How do you cover a protein surface where greasy side chains lie among charged ones? A binder has to shield the nonpolar groups while leaving each charge either in water or beside a suitable partner. Here that surface belongs to an XRE family transcriptional regulator from Bacillota, and the binder is a helical miniprotein of 85 residues.

Target sequence: MQESSLALKIKALRRMRNWTQAELATQAHISRSYVSELERGTREPTVGIIKNIADALEAPIDVFFDNVRTLNSEVIIPMLPPEIRAFIAQPESLEYIRIALKAKNLCINKVILSDIVDAIGKGKQK

Starting binder sequence: SSEEDEIEAEILKLLGQMLLKMMKQVKKEIKKAGGEDRKILKIILKILEFIFQIVFNMFVRAIARLEEAGDDDDDDERARRRRRQ

All structures here are predicted, and every binding verdict is computed from their interfaces rather than measured. Each design is compared with the parent sequence, the best found up to that point. Residues belong to the binder unless identified as the target's.

The first design, p.Met23Tyr with p.Phe59Ile, is predicted to be unfavorable for binding. Tyr23, in helix 1, rests on target Pro60 as methionine does. In helix 2, Phe59 covers target Ala12 and Met16, whereas isoleucine reaches only the methionine. The binder shifts, bringing Ile63 onto target Ala12 but also Glu49 near the like charge of target Asp62. Lost ring coverage and repulsion may both contribute, and the parent sequence stays.

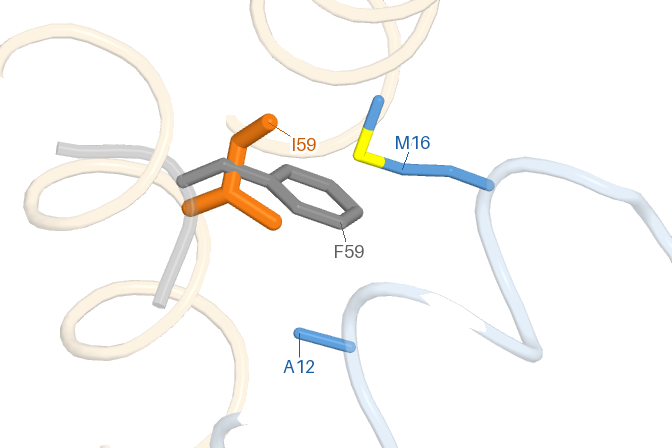
The p.Phe59Ile substitution, with the old side chain in gray, the new one in orange, and target Ala12 and Met16 in blue. Here and below, any dashes link polar atoms that lie close in one sampled model; the text counts only contacts that most of the models share.

The predicted consequence of p.Leu20His, p.Phe56Tyr and p.Ile63Val is greatly weakened binding. Position 20 leaves target Ala59 for target Arg17 and Glu58, with a hydrogen bond to the backbone of target Leu57. Phe56 nestles among target Lys9, Ala12, Leu13 and Val63; tyrosine bonds to the lysine's backbone but loses the alanine. Position 63 only grazes the target either way. The new hydrogen bonds probably fail to repay the disturbed nonpolar packing, and nothing is kept.

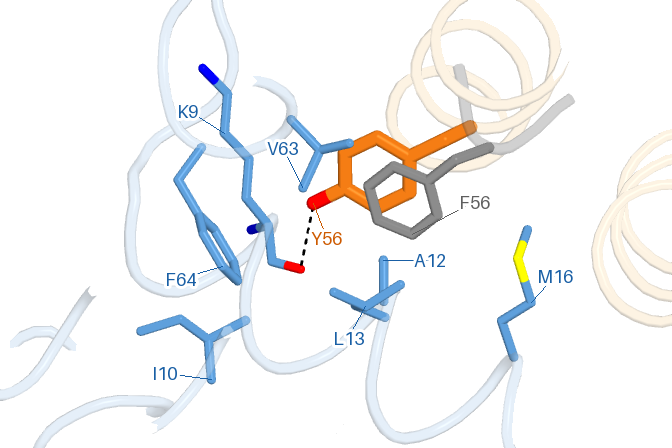
The p.Phe56Tyr substitution among target residues including Lys9, Ala12, Leu13 and Val63.

When p.Glu49Asp, p.Ala64Ile and p.Glu67Leu enter the parent sequence, predicted binding declines. Glu49 lies against target Pro60, but the shorter aspartate loses that contact and sits near target Asp62, another acid. Leu67 cannot keep the glutamate's salt bridge to target Lys11. Ile64 gains packing on target Leu8, while Val60 lets go of target Leu8 and Lys9. The design seems to trade packing while worsening the electrostatics, and is set aside.

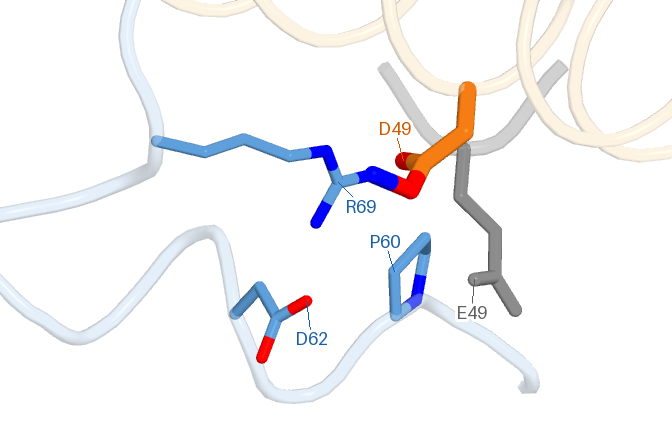
The p.Glu49Asp substitution beside target Pro60, Asp62 and Arg69.

For the p.Ile54Glu and p.Ile63Phe design, the computed verdict is an improved binder. Ile63 merely brushes target Leu8 and Arg15, whereas phenylalanine lies across target Leu8, Lys11, Ala12 and Arg15. Lysine and arginine have hydrocarbon stems, so a ring can pack there while their charged tips stay wet. Position 54 has no stable contact before or after, making the ring the likelier cause, though it is not tested alone. Both substitutions join the parent sequence.

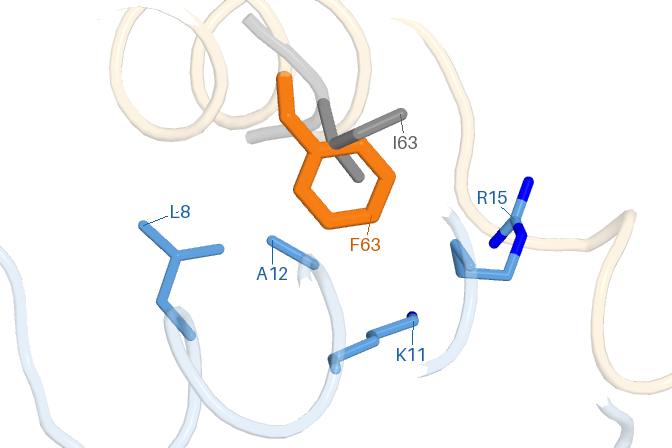
The p.Ile63Phe substitution against target Leu8, Lys11, Ala12 and Arg15, with the old binder overlaid on the new pose.

The combination of p.Glu10Asp, p.Gln53Gly and p.Asn57Asp has a favorable predicted effect. Glycine gives up the glutamine's packing on target Asp62, Val63 and Arg69, while Asp57 turns a glancing contact with that arginine into a salt bridge. Position 10 stays out of the interface. Glycine usually costs helix stability, but here it may make room for the charge pair. All three substitutions are carried forward.

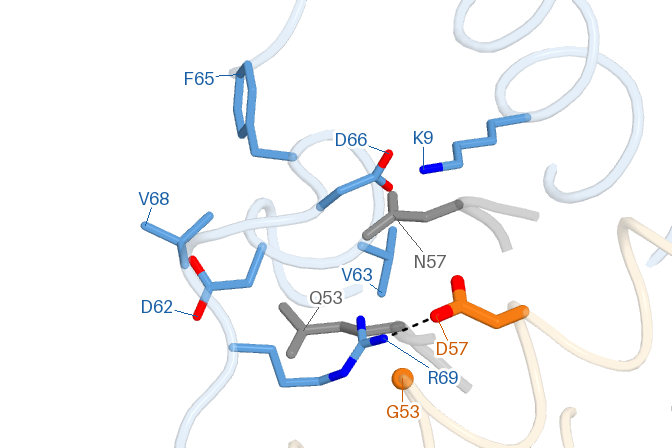
The p.Gln53Gly and p.Asn57Asp substitutions near target residues including Asp62, Val63 and Arg69.

The modelled consequence of p.Leu12Tyr, p.Lys13Tyr and p.Met18Ile, all in helix 1, is weakened binding. Tyr13 keeps the lysine's packing on target Met16 and hydrogen bond to target Asn18, but loses its bond to the backbone of target Arg15. Position 12 still only skims target Met16, and position 18 has no lasting contact. These small differences do not clearly explain the decline. The parent sequence is retained.

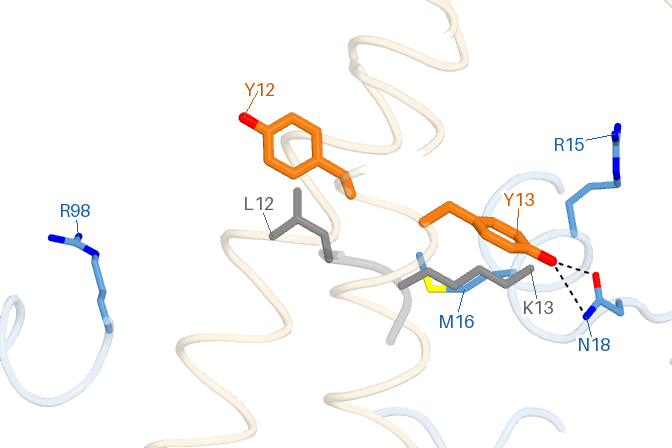
The p.Lys13Tyr and p.Leu12Tyr substitutions with target Arg15, Met16, Asn18 and Arg98.

When p.Phe52Ile and p.Glu67Arg are introduced, predicted binding falls sharply. Phe52 spans target Leu13, Met16, Pro60 and Val63, a nonpolar patch of which isoleucine reaches only the proline. Arg67 replaces a salt bridge to target Lys11 with a positive charge beside it. As the binder moves, Met23 and Glu49 also come off target Pro60. Either substitution could be costly, and neither is kept.

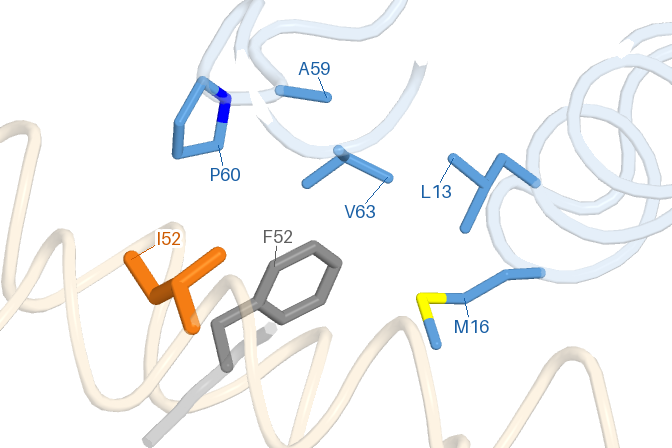
The p.Phe52Ile substitution facing target Leu13, Met16, Ala59, Pro60 and Val63.

The design with p.Gln17Arg, p.Lys39Arg and p.Phe59Tyr is predicted to be a roughly equivalent binder. Arg17 preserves the glutamine's hydrogen bond to the backbone of target Met16 and adds packing there. Arg39 comes just within reach of target Met79 and Pro82. Tyr59 covers target Ala12 and Met16 as phenylalanine does, suggesting that either ring serves. The parent sequence is unchanged.

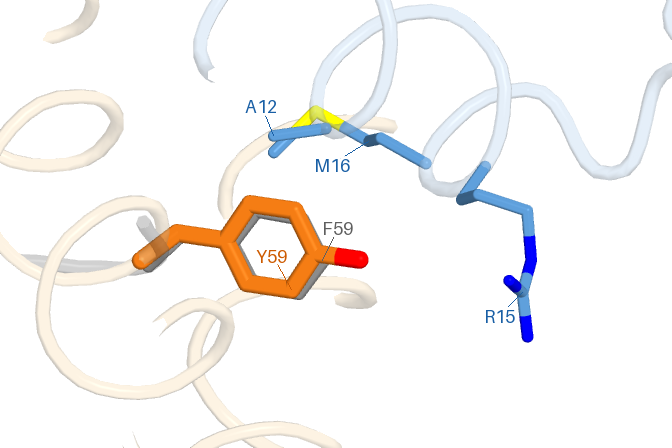
The p.Phe59Tyr substitution beside target Ala12, Arg15 and Met16.

The pair p.Leu20Gln and p.Phe52Leu is computed to be unfavorable for binding. Gln20 exchanges packing on target Arg17 and Ala59 for hydrogen bonds to the backbone of target Leu57 and Glu58. Leu52, like isoleucine before it, holds only target Pro60, and Met23 again loses that proline. A smaller aliphatic side chain apparently cannot stand in for the ring, although the polar residue at 20 may share the blame. Both are dropped.

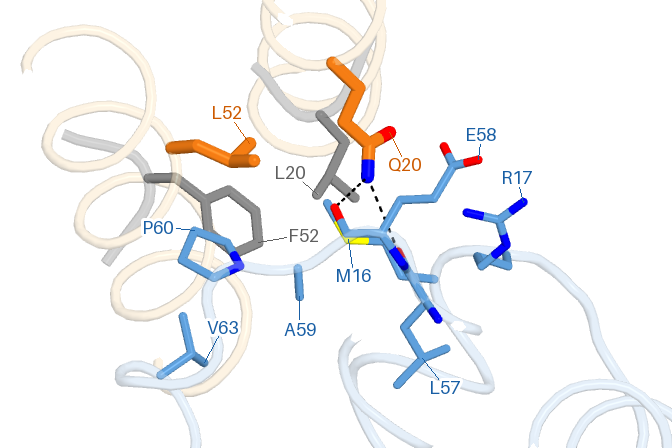
The p.Phe52Leu and p.Leu20Gln substitutions among target residues including Met16, Leu57, Glu58, Ala59 and Pro60.

The expected consequence of p.Lys13Ala, p.Gln17Arg, p.Ile40Glu and p.Ala79Val is strengthened binding. Ala13 gives up hydrogen bonds to target Arg15 and Asn18 but still touches target Met16, where Arg17 adds packing. Position 40 makes no stable contact. In helix 3, Val79 settles on target Asn18, Trp19 and Thr20, a loop that alanine does not engage, and Asp75 gains salt bridges to target Arg14 and Arg15. Recruiting this helix plausibly explains the gain, though no substitution is isolated. All four enter the parent sequence.

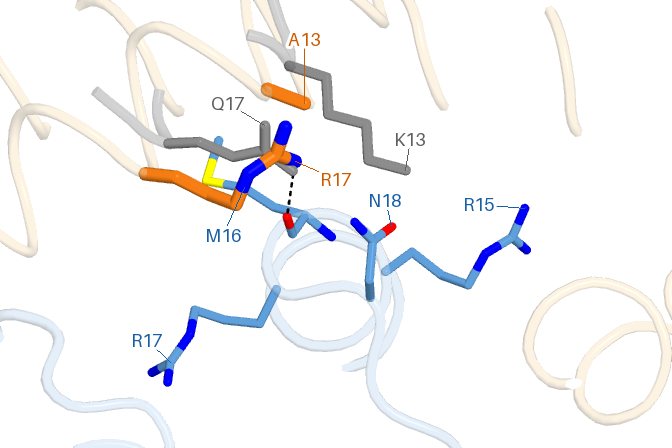
The p.Gln17Arg and p.Lys13Ala substitutions along target Arg15, Met16, Arg17 and Asn18.

When p.Lys24Ala, p.Glu49Gln and p.Gly53Tyr are made, modelled binding declines. Ala24 forfeits the lysine's packing and salt bridge with target Glu58, and Gln49 hardly reaches target Pro60. Tyr53 packs against target Pro60, Asp62, Val63 and Arg69, but the glycine's backbone hydrogen bond to that arginine disappears, as does the packing of Phe50 on it. Added bulk seems not to offset these losses, so the parent sequence stands.

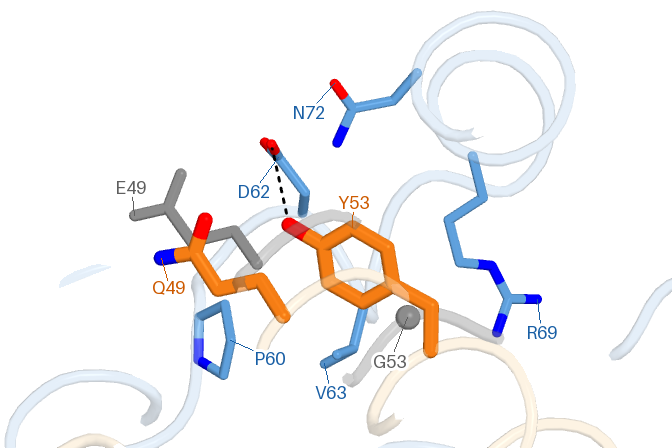
The p.Gly53Tyr and p.Glu49Gln substitutions with target Pro60, Asp62, Val63, Arg69 and Asn72.

For p.Asp57Trp with p.Ala64Phe, the predicted verdict is a severely impaired binder. Trp57 loses the salt bridge to target Arg69 and finds no steady partner, while Phe64 meets only target Leu8, which alanine already touches. Further along helix 2, Ile43 and Ile47 release target Val75, and Phe50 releases target Arg69. The charge pair may help seat this whole stretch. The design is discarded.

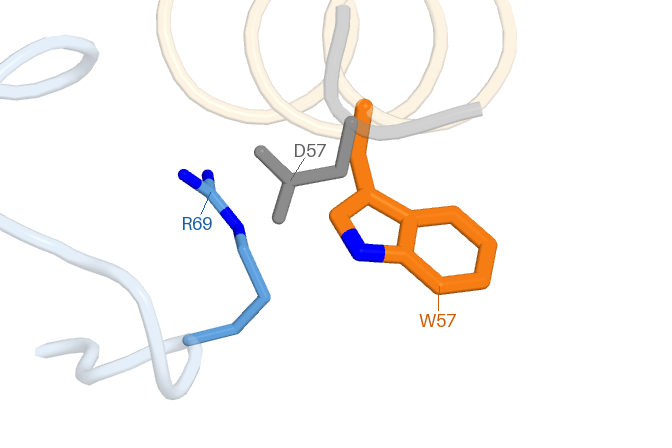
The p.Asp57Trp substitution next to target Arg69.

The effect of p.Glu49Ile with p.Phe50Met is predicted to be unfavorable. Ile49 still rests on target Pro60. Phe50 contacts target Arg69 and Leu71, but methionine keeps only the leucine. Glu54, which by now forms a salt bridge with target Arg69 in the parent sequence, loses it. A looser hold on that arginine is a reasonable explanation, and neither substitution is adopted.

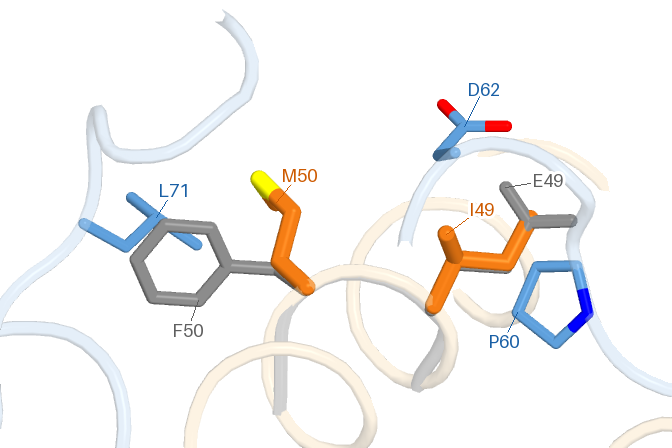
The p.Phe50Met and p.Glu49Ile substitutions near target Pro60, Asp62 and Leu71, with the old binder overlaid on the new pose.

The computed consequence of p.Ala62Val and p.Asp72Ile is essentially preserved binding. Position 62, in helix 2, has no persistent contact as either residue. In the following loop, Ile72 just grazes target Arg15, which the aspartate does not engage. Both sites are probably too peripheral to matter much, and the parent sequence stays.

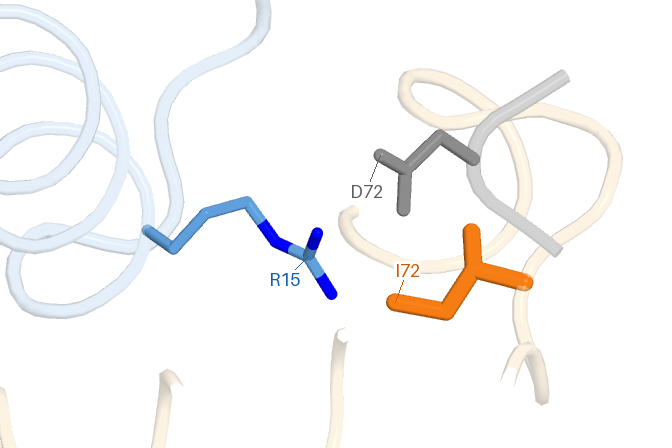
The p.Asp72Ile substitution near target Arg15, with the old binder overlaid on the new pose.

When p.Glu54Tyr, p.Phe63Gln and p.Asp72Trp are introduced, predicted binding drops steeply. Tyr54 loses the salt bridge to target Arg69. Gln63 offers a hydrogen bond to target Arg15 in place of the ring's broad packing, and Trp72 finds no stable contact. Ile43, Lys46 and Ile47 also leave target Val75 as the binder shifts. The result fits a role for both the acid at 54 and the ring at 63 without separating them, and both remain in the parent sequence.

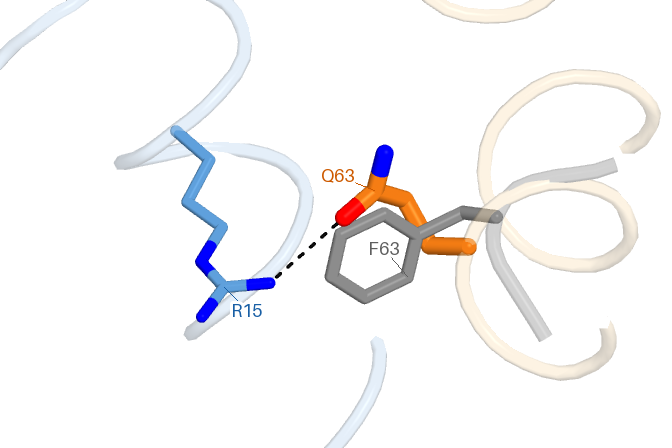
The p.Phe63Gln substitution beside target Arg15, with the old binder overlaid on the new pose.

For p.Leu14Lys, p.Lys39Arg and p.Phe59Tyr, the modelled verdict is an approximately equivalent binder. Positions 14 and 39 have no lasting contacts. Tyr59 keeps the packing on target Ala12 and Met16 and adds a hydrogen bond to the methionine's backbone, while Phe56 loses target Met16 and Ile47 loses target Met79. Gains and losses may cancel, and the substitutions are not kept.

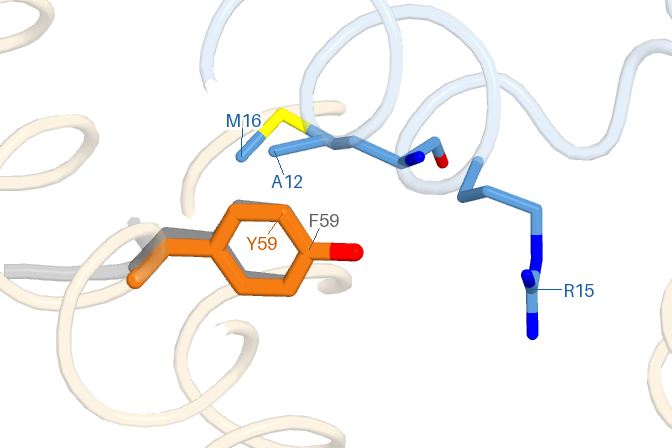
The p.Phe59Tyr substitution with target Ala12, Arg15 and Met16.

The best design overall carries p.Glu10Asp, p.Lys13Ala, p.Gln17Arg, p.Ile40Glu, p.Gln53Gly, p.Ile54Glu, p.Asn57Asp, p.Ile63Phe and p.Ala79Val. It is predicted to bind far better than the starting binder, and its interface is modelled with confidence.

Final binder sequence: SSEEDEIEADILALLGRMLLKMMKQVKKEIKKAGGEDRKELKIILKILEFIFGEVFDMFVRAFARLEEAGDDDDDDERVRRRRRQ

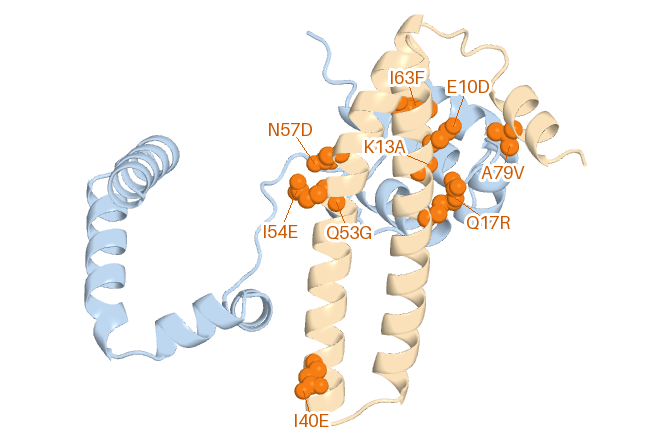
The final complex, with the target in pale blue, the binder in pale orange, and side chains that differ from the start as orange spheres.

The predictions favor an aromatic face on helix 2, bearing in mind that substitutions are always tested in groups. Phe52 and Phe56 cover the nonpolar patch around target Met16 and Val63, Phe63 lies between target Leu8 and Arg15, and Phe50 meets target Arg69 and Leu71. Position 59 accepts phenylalanine or tyrosine. On the flanks, the favored designs keep nonpolar Leu20 and Met23 against target Ala59 and Pro60, and place Val79 on the loop around target Trp19.

Around this core, the predictions favor complementary charges: acids at 54 and 57 for target Arg69, with glycine nearby at 53, Glu67 for target Lys11, Asp75 for target Arg14 and Arg15, and Lys24 for target Glu58. They disfavor shrinking the central rings, trading nonpolar packing for hydrogen bonds, replacing salt bridges with bulk, and placing like charges beside target Lys11 or Asp62.